# Side-chain substitutions in a minibinder against Chloroflexota thioredoxin

Target, a thioredoxin from Chloroflexota: MSELLSLNDSTFEKTVLQSAQPALIEFGAVWCAPCKRQEPILVELSKTWSDQCQFFKVDVDESTNLTMQFQVMSVPTMVLIVDGQEVERFTGLQNREKLVEKVEPYLS

Starting minibinder, 66 residues: NKIEEAKKIAKGLSKRERREMIAILEAEYERLKKEAIAKFDDSPDAVMYMVGLKIIIFEAKNLLAQ

The predicted pose of the binder on its target:
């Protein structure tokens, strides 16, 4: 069961840019084995930070324009958006400790 | 890098040649996608290569639309 909400080109502005909360967005694909390993970590963090940060996933095959807009060069790639601006980026599989270290300072 | 070299190659192609390049790359992408799904185990290099193909295909399509 995934706790990550799907994003696409049509919903991005309303759900991410117009939100007051930080958003962590994972760019991934169904063929991406490391993405499968990343998702449980992101699901756990989404529960830990449920009132402080929104968590989304983007399928690079379904949302090509977003993928190119963010200049995603590999999967998984996680992007942290705060106040409509990218403030952190993580390329490749990331452990929980690294994500907490980099993301937690932006949560209030 | 190979992605930037491929972009330069696409810029030098005619519209017909770009269409042919796109078709070849899309077929390769779909083949690799099916292979990766069937095995459920791909190398990090394979993942990066597949995203690189999507980038090149996207750029070639943009050039075609000009």
């Amino acid at each position: 069961m995934s706790e990550l909400l799907s994003l696409n080109d049509s919903t991005f502005e309303k759900t991410v840019l117009q939100s007051a909360q930080p958003a962590l967005i994972e760019f991934g694909a169904v063929w991406c084995a490391p993405c499968k390993r990343q998702e449980p970590i992101l699901v756990e963090l989404s529960k830990t930070w449920s009132d402080q940060c929104q968590f989304f996933k983007v399928d690079v095959d379904e949302s090509t324009n977003l993928t190119m807009q963010f200049q995603v060069m590999s999967v998984p790639t996680m992007v942290l958006i705060v106040d409509g601006q990218e403030v952190e980026r993580f390329t490749g599989l990331q452990n929980r400790e690294k994500l907490v270290e980099k993301v937690e300072p932006y949560l209030s | 890098n190979k992605i930037e070299e491929a972009k330069k190659i696409a810029k030098g192609l005619s519209k017909r040649e770009r269409r042919e390049m796109i078709a070849i790359l899309e077929a390769e992408y779909e083949r690799l996608k099916k292979e990766a799904i069937a095995k459920f185990d791909d190398s990090p290099d394979a993942v990066m290569y597949m995203v690189g193909l999507k980038i090149i295909i996207f750029e070639a399509k943009n050039l075609l639309a000009q």

The site ran from the target's Trp31, Pro34 and Lys36, across its loops at Val60–Asp61 and Met73–Val75, to its helical Thr64 and Met68. The binder covered this surface with helices 2 and 3 and the loop between them. All structures and binding outcomes here were computed, and none was measured experimentally.

Each round was compared with the reference, the best design up to that point. Target residues are labelled as such, and all others belong to the binder.

## Round 1: Tyr29 to Phe

Tyr29 to Phe was a predicted setback. On helix 2, the tyrosine had lain against target Trp31 and Asp61 and hydrogen bonded to both. Phenylalanine kept the ring, yet the variant could not be placed reliably, which suggested that the hydroxyl mattered.

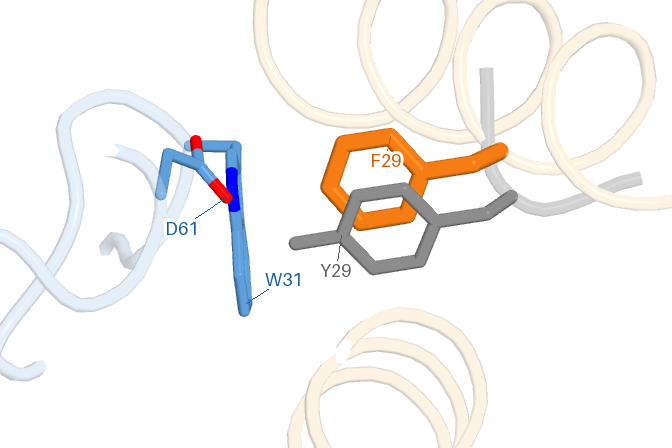
Tyr29 to Phe beside target Trp31 and Asp61, with the old side chain gray, the new one orange and target residues blue. Dashes in these pictures mark polar contacts in a single prediction; only those that persist from model to model count as bonds in the text.

## Round 2: Met48 to Ser and Lys54 to Val

The variant with Met48 to Ser and Lys54 to Val was expected to bind far less tightly than the reference. On helix 3, Met48 had only grazed the target, whereas Lys54 had touched target Val60 and formed a salt bridge with target Asp61. No dependable complex emerged. Valine at 54 seemed the likelier cause, but neither substitution was tested alone.

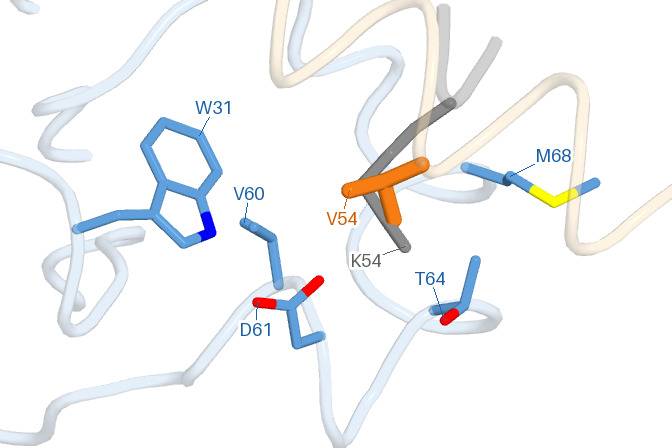
Lys54 to Val near target Val60, Asp61 and Thr64.

## Round 3: Asp42 to Asn

Asp42 to Asn improved predicted target engagement, and the variant became the reference. This loop residue went from skimming target Ala33 and Pro34 to hydrogen bonding with the alanine's backbone and resting on the proline. An amide can donate a hydrogen bond where a carboxylate cannot, which may explain the gain. Elsewhere, Phe58 reached target Asn65 and Glu59 reached target Met68, while Tyr29 lost its packing with target Trp31 and Lys54 left target Val60.

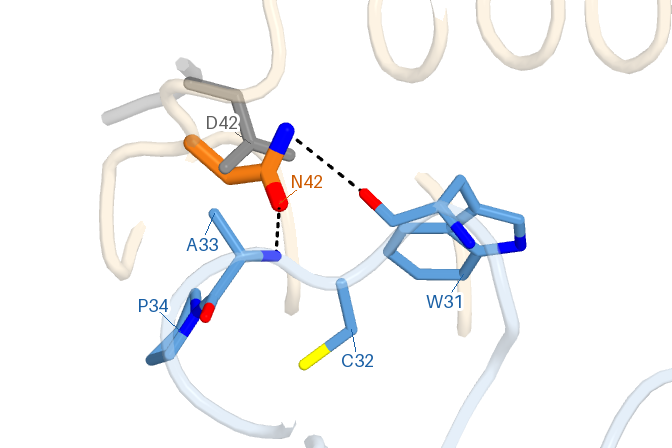
Asp42 to Asn beside target Ala33 and Pro34.

## Round 4: Ala36 to Val and Phe40 to Met

With Ala36 to Val and Phe40 to Met, the modelled interaction was undermined. Valine brought helix 2 into fuller contact with target Trp31. In the loop, however, methionine gave up the phenylalanine's contact with target Lys36 and only brushed target Ala33. That loss may have outweighed the gain, though the effects were not separated.

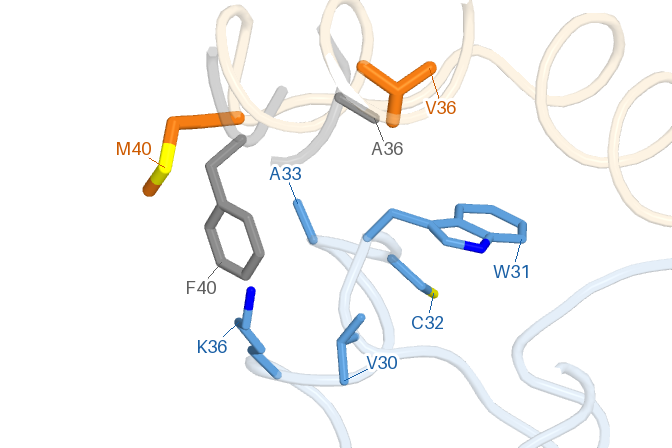
Ala36 to Val and Phe40 to Met near target Trp31, Ala33 and Lys36.

## Round 5: Met48 to Gln and Phe58 to Leu

Met48 to Gln with Phe58 to Leu amounted to a neutral change in predicted binding, and neither was kept. Position 48 stayed at the fringe of target Met73 and Ser74. Further along helix 3, leucine held on to target Thr64 and Met68 but not Asn65, so an aromatic ring appeared dispensable there.

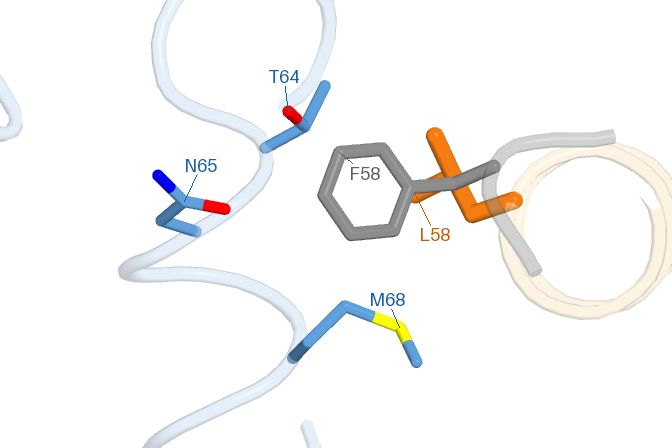
Phe58 to Leu opposite target Thr64, Asn65 and Met68.

## Round 6: Asp41 to Leu

The Asp41 to Leu variant was predicted to bind less tightly than the reference. The loop aspartate had scarcely met target Ala33, and leucine made only glancing contact with target Trp31, Ala33 and Pro34. Asn42 lost its hydrogen bond, Ile3 left target Met73 and Phe58 left target Asn65. Although Tyr29 and Lys54 recovered their earlier packing, leucine seemed to have disturbed the loop without finding a hold of its own.

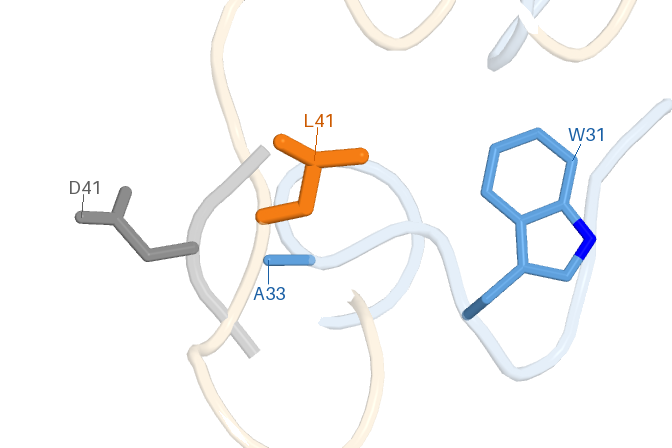
Asp41 to Leu near target Trp31 and Ala33.

## Round 7: Val47 to Ile

Computed engagement improved with Val47 to Ile, which was carried forward. On helix 3, valine had sat against target Trp31, Ser74 and Val75. Isoleucine kept those partners and added target Pro34, so its extra carbon probably filled a small nonpolar gap.

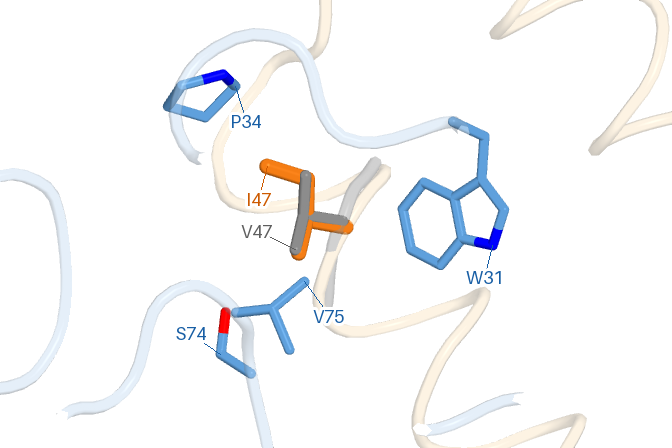
Val47 to Ile among target Trp31, Pro34, Ser74 and Val75.

## Round 8: Tyr29 to Leu

Tyr29 to Leu weakened the predicted interaction. Leucine could not reproduce the hydrogen bonds to target Trp31 and Asp61 and made no lasting contact. Lys54 gained packing and a backbone hydrogen bond at target Val60, but Val51 slipped off target Trp31 and Val75, and Phe58 off target Asn65. As with phenylalanine, hydrophobic bulk alone appeared insufficient.

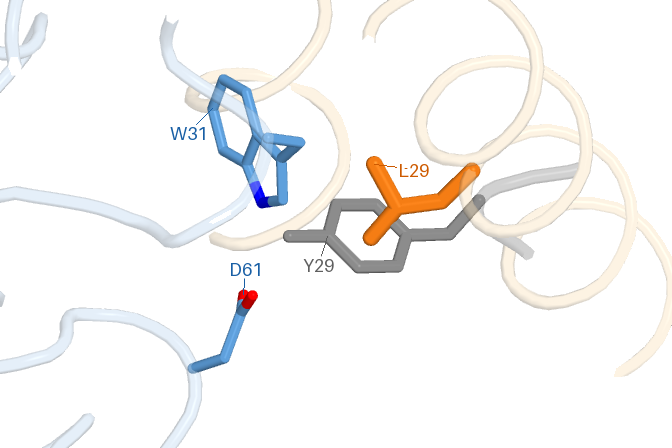
Tyr29 to Leu beside target Trp31 and Asp61.

## Round 9: Val51 to Trp

Val51 to Trp was a large predicted setback. From the middle of helix 3, valine had nestled between target Trp31 and the target's Met73–Val75 loop. With tryptophan, no trustworthy binding arrangement was found, most likely because the indole was too large for that space.

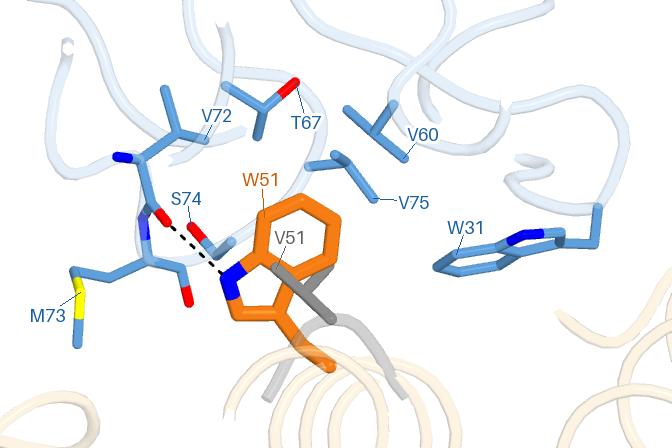
Val51 to Trp among target Trp31, Met73, Ser74 and Val75.

## Round 10: Lys54 to Asp and Glu59 to Val

The variant combining Lys54 to Asp and Glu59 to Val was expected to bind much less tightly than the reference. Lys54 had paired with target Asp61, and Glu59, also on helix 3, had leaned on target Met68. The variant's placement was uncertain. Repulsion between Asp54 and target Asp61 was a plausible cause, although Val59 may have contributed.

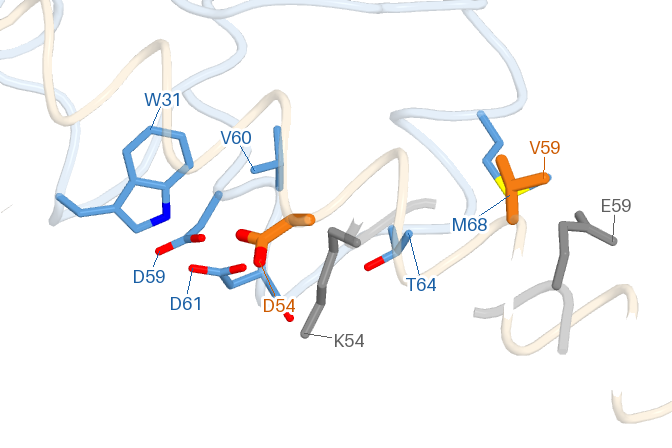
Lys54 to Asp and Glu59 to Val, overlaid on the earlier design's pose, near target Asp61, Thr64 and Met68.

## Round 11: Asp41 to Leu and Phe58 to Gln

Together, Asp41 to Leu and Phe58 to Gln improved predicted engagement, and both entered the reference. Where aspartate had hardly reached the target, Leu41 now lay on target Trp31 and formed a backbone-to-backbone hydrogen bond with target Ala33. Gln58 retained the phenylalanine's contacts with target Thr64, Asn65 and Met68, and Asn62 gained a hydrogen bond to target Asn65. Asn42 let go of target Ala33, and Ile47 of target Ser74.

Leu41 had fared worse in round 6, so its effect seemed to depend on context. Either Gln58 or the already adopted Ile47 could have made the difference.

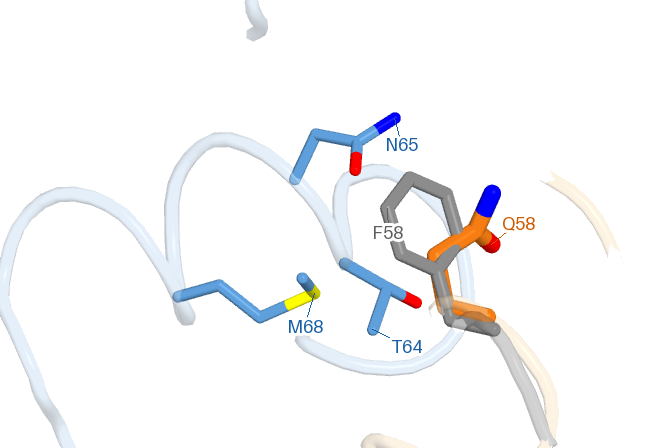
Phe58 to Gln opposite target Thr64, Asn65 and Met68.

## Round 12: Tyr29 to Ser

Tyr29 to Ser severely undermined the modelled interaction. The binder no longer settled convincingly on the site. Serine has a hydroxyl, but was presumably too short to replace either the tyrosine's hydrogen bonds to target Trp31 and Asp61 or its packing against the latter.

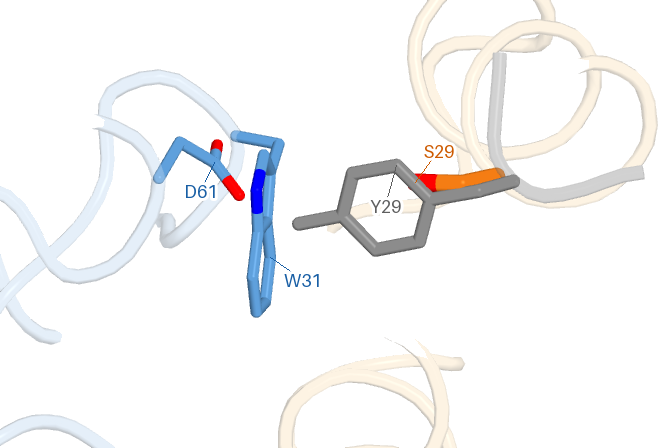
Tyr29 to Ser beside target Trp31 and Asp61.

## Round 13: Met48 to Tyr

Met48 to Tyr was predicted to be neutral and was not retained. Tyrosine rested on target Met73, which methionine had only skimmed. The added contact brought no evident benefit, consistent with a peripheral position.

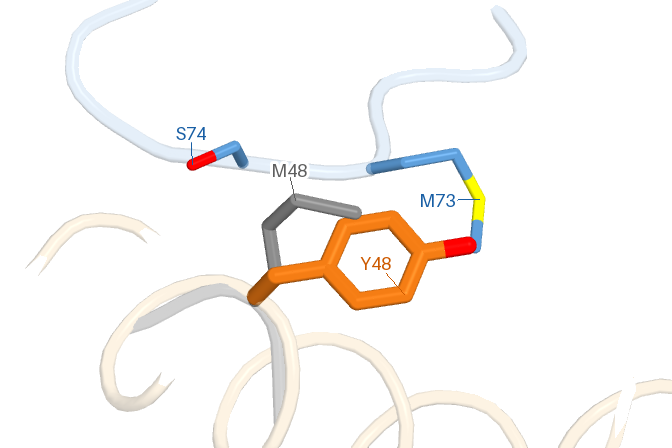
Met48 to Tyr near target Met73 and Ser74.

## Round 14: Met50 to Asn

The Met50 to Asn variant was computed to bind far less tightly than the reference. Methionine had extended from helix 3 onto target Trp31, and asparagine yielded no reliable complex. A short polar amide was probably a poor cover for the indole.

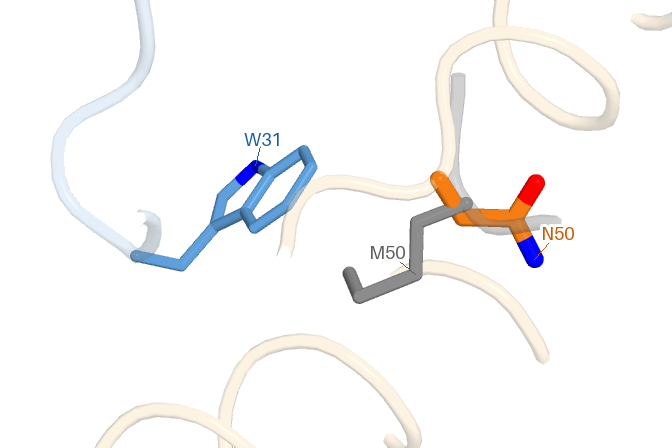
Met50 to Asn, overlaid on the earlier design's pose, beside target Trp31.

## Round 15: Leu41 to Val and Asn62 to Ile

Predicted engagement was reduced by Leu41 to Val with Asn62 to Ile. Valine only brushed target Trp31 and lacked the backbone hydrogen bond to target Ala33. Late in helix 3, isoleucine forfeited the hydrogen bond to target Asn65. Either loss could explain the result, which came despite Phe40 gaining contact with target Lys36.

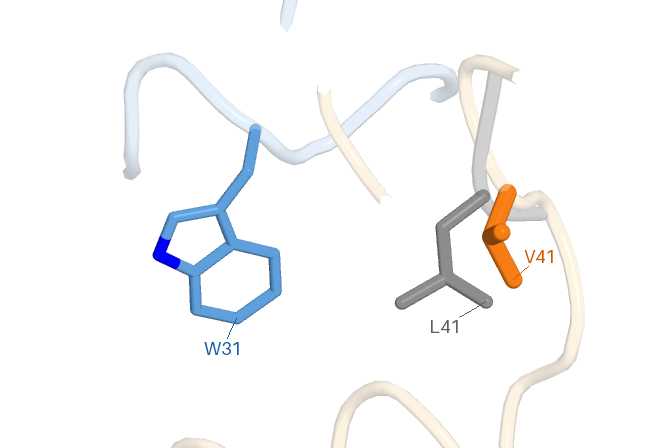
Leu41 to Val beside target Trp31.

## Round 16: Met21 to Leu and Lys54 to Leu

Met21 to Leu and Lys54 to Leu left predicted binding essentially undisturbed, and the reference stood. Position 21, on helix 2, made no persistent target contact with either side chain. Lys54 by now lay against target Asp61 without its earlier salt bridge, and leucine met target Val60 and Thr64 instead. In this background, nonpolar packing apparently could stand in for the lysine.

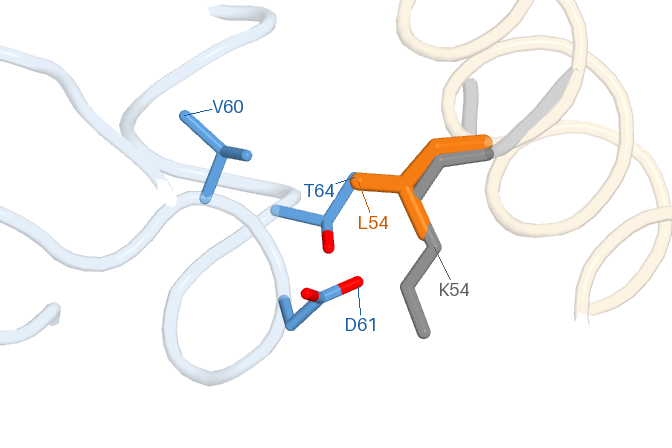
Lys54 to Leu near target Val60, Asp61 and Thr64.

## Round 17: Ile37 to Thr and Ile55 to Asn

Ile37 to Thr with Ile55 to Asn was a major predicted setback. On helix 2, threonine lost the isoleucine's hold on target Trp31. On helix 3, asparagine traded packing against target Met68 and Met73 for a hydrogen bond to the backbone of target Val72. Asn42 also left target Pro34, and Val51 left target Trp31. The new bond seemed too little compensation for the lost hydrophobic contact, though each substitution's share was unknown.

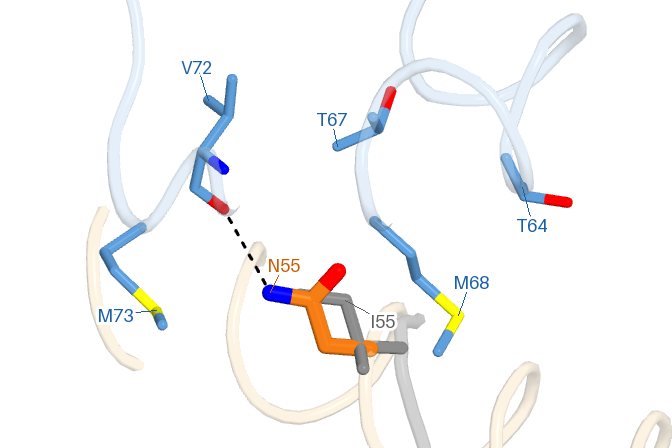
Ile55 to Asn among target Met68, Val72 and Met73.

## Round 18: Met50 to Gln

The Met50 to Gln variant was expected to bind much more weakly than the reference. It could not be positioned with confidence. Glutamine is close to methionine in length, so this result and the asparagine one pointed to a need for nonpolar character against target Trp31.

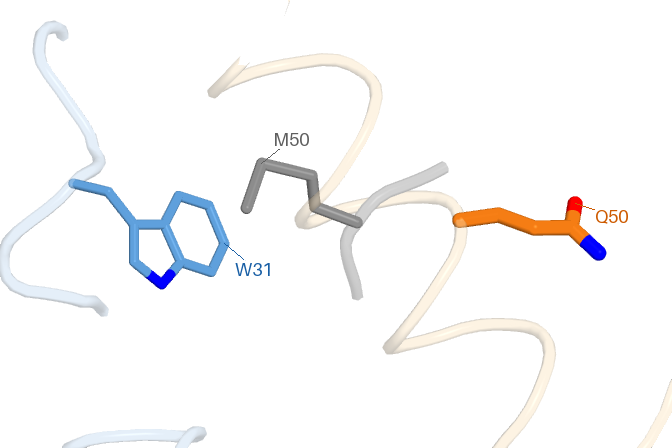
Met50 to Gln beside target Trp31.

## Round 19: Asn42 to Glu and Ile55 to Val

Asn42 to Glu and Ile55 to Val reduced modelled engagement. Glutamate exchanged contact with target Pro34 for packing on target Ala33 and a salt bridge to target Arg37. The smaller valine kept target Met68 but lost target Met73. Phe40 gained target Trp31, Ala33 and Lys36, while Ile37 and Val51 came away from that tryptophan. The lost packing may have outweighed these gains, but neither substitution was isolated.

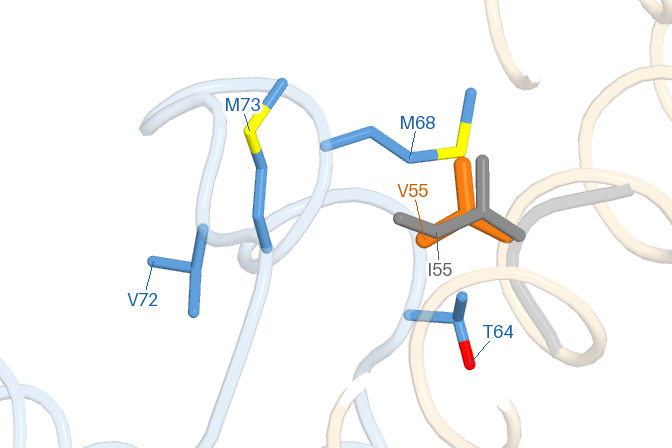
Ile55 to Val near target Met68 and Met73.

## The resulting design

The best design was the reference set in round 11, carrying Asp41 to Leu, Asp42 to Asn, Val47 to Ile and Phe58 to Gln. It was predicted to bind far better than the start, with a confidently modelled interface.

Final sequence: NKIEEAKKIAKGLSKRERREMIAILEAEYERLKKEAIAKFLNSPDAIMYMVGLKIIIQEAKNLLAQ

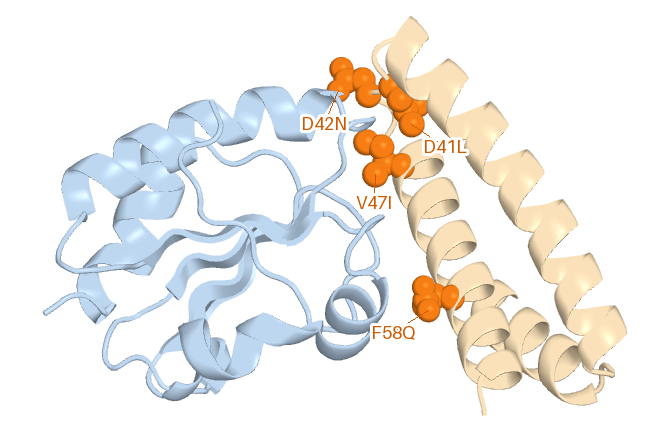
The whole final complex, with the target pale blue, the binder pale orange and side chains that differ from the start as orange spheres.

## What this target wants from a binder

The predictions favored a nonpolar enclosure for target Trp31, built from Ile37, Leu41, Ile47, Met50 and a compact Val51, with Ile55 spanning target Met68 and Met73. They also favored well-placed polar contacts. Tyr29 needed both reach and a hydroxyl to bond with target Trp31 and Asp61, and Lys33, never varied, supplied a salt bridge to that aspartate. The loop did best with a neutral Asn42 and a hydrogen bond to the backbone of target Ala33, while Gln58 and Asn62 suited the edge around target Asn65.

Position 48 tolerated glutamine or tyrosine, and position 54 accepted leucine as well as lysine. The predictions argued against replacing Tyr29, making position 50 polar or putting a bulky ring at 51. With less certainty, because the substitutions came in pairs, they also disfavored valine or aspartate at 54 and smaller or more polar side chains at 37 and 55.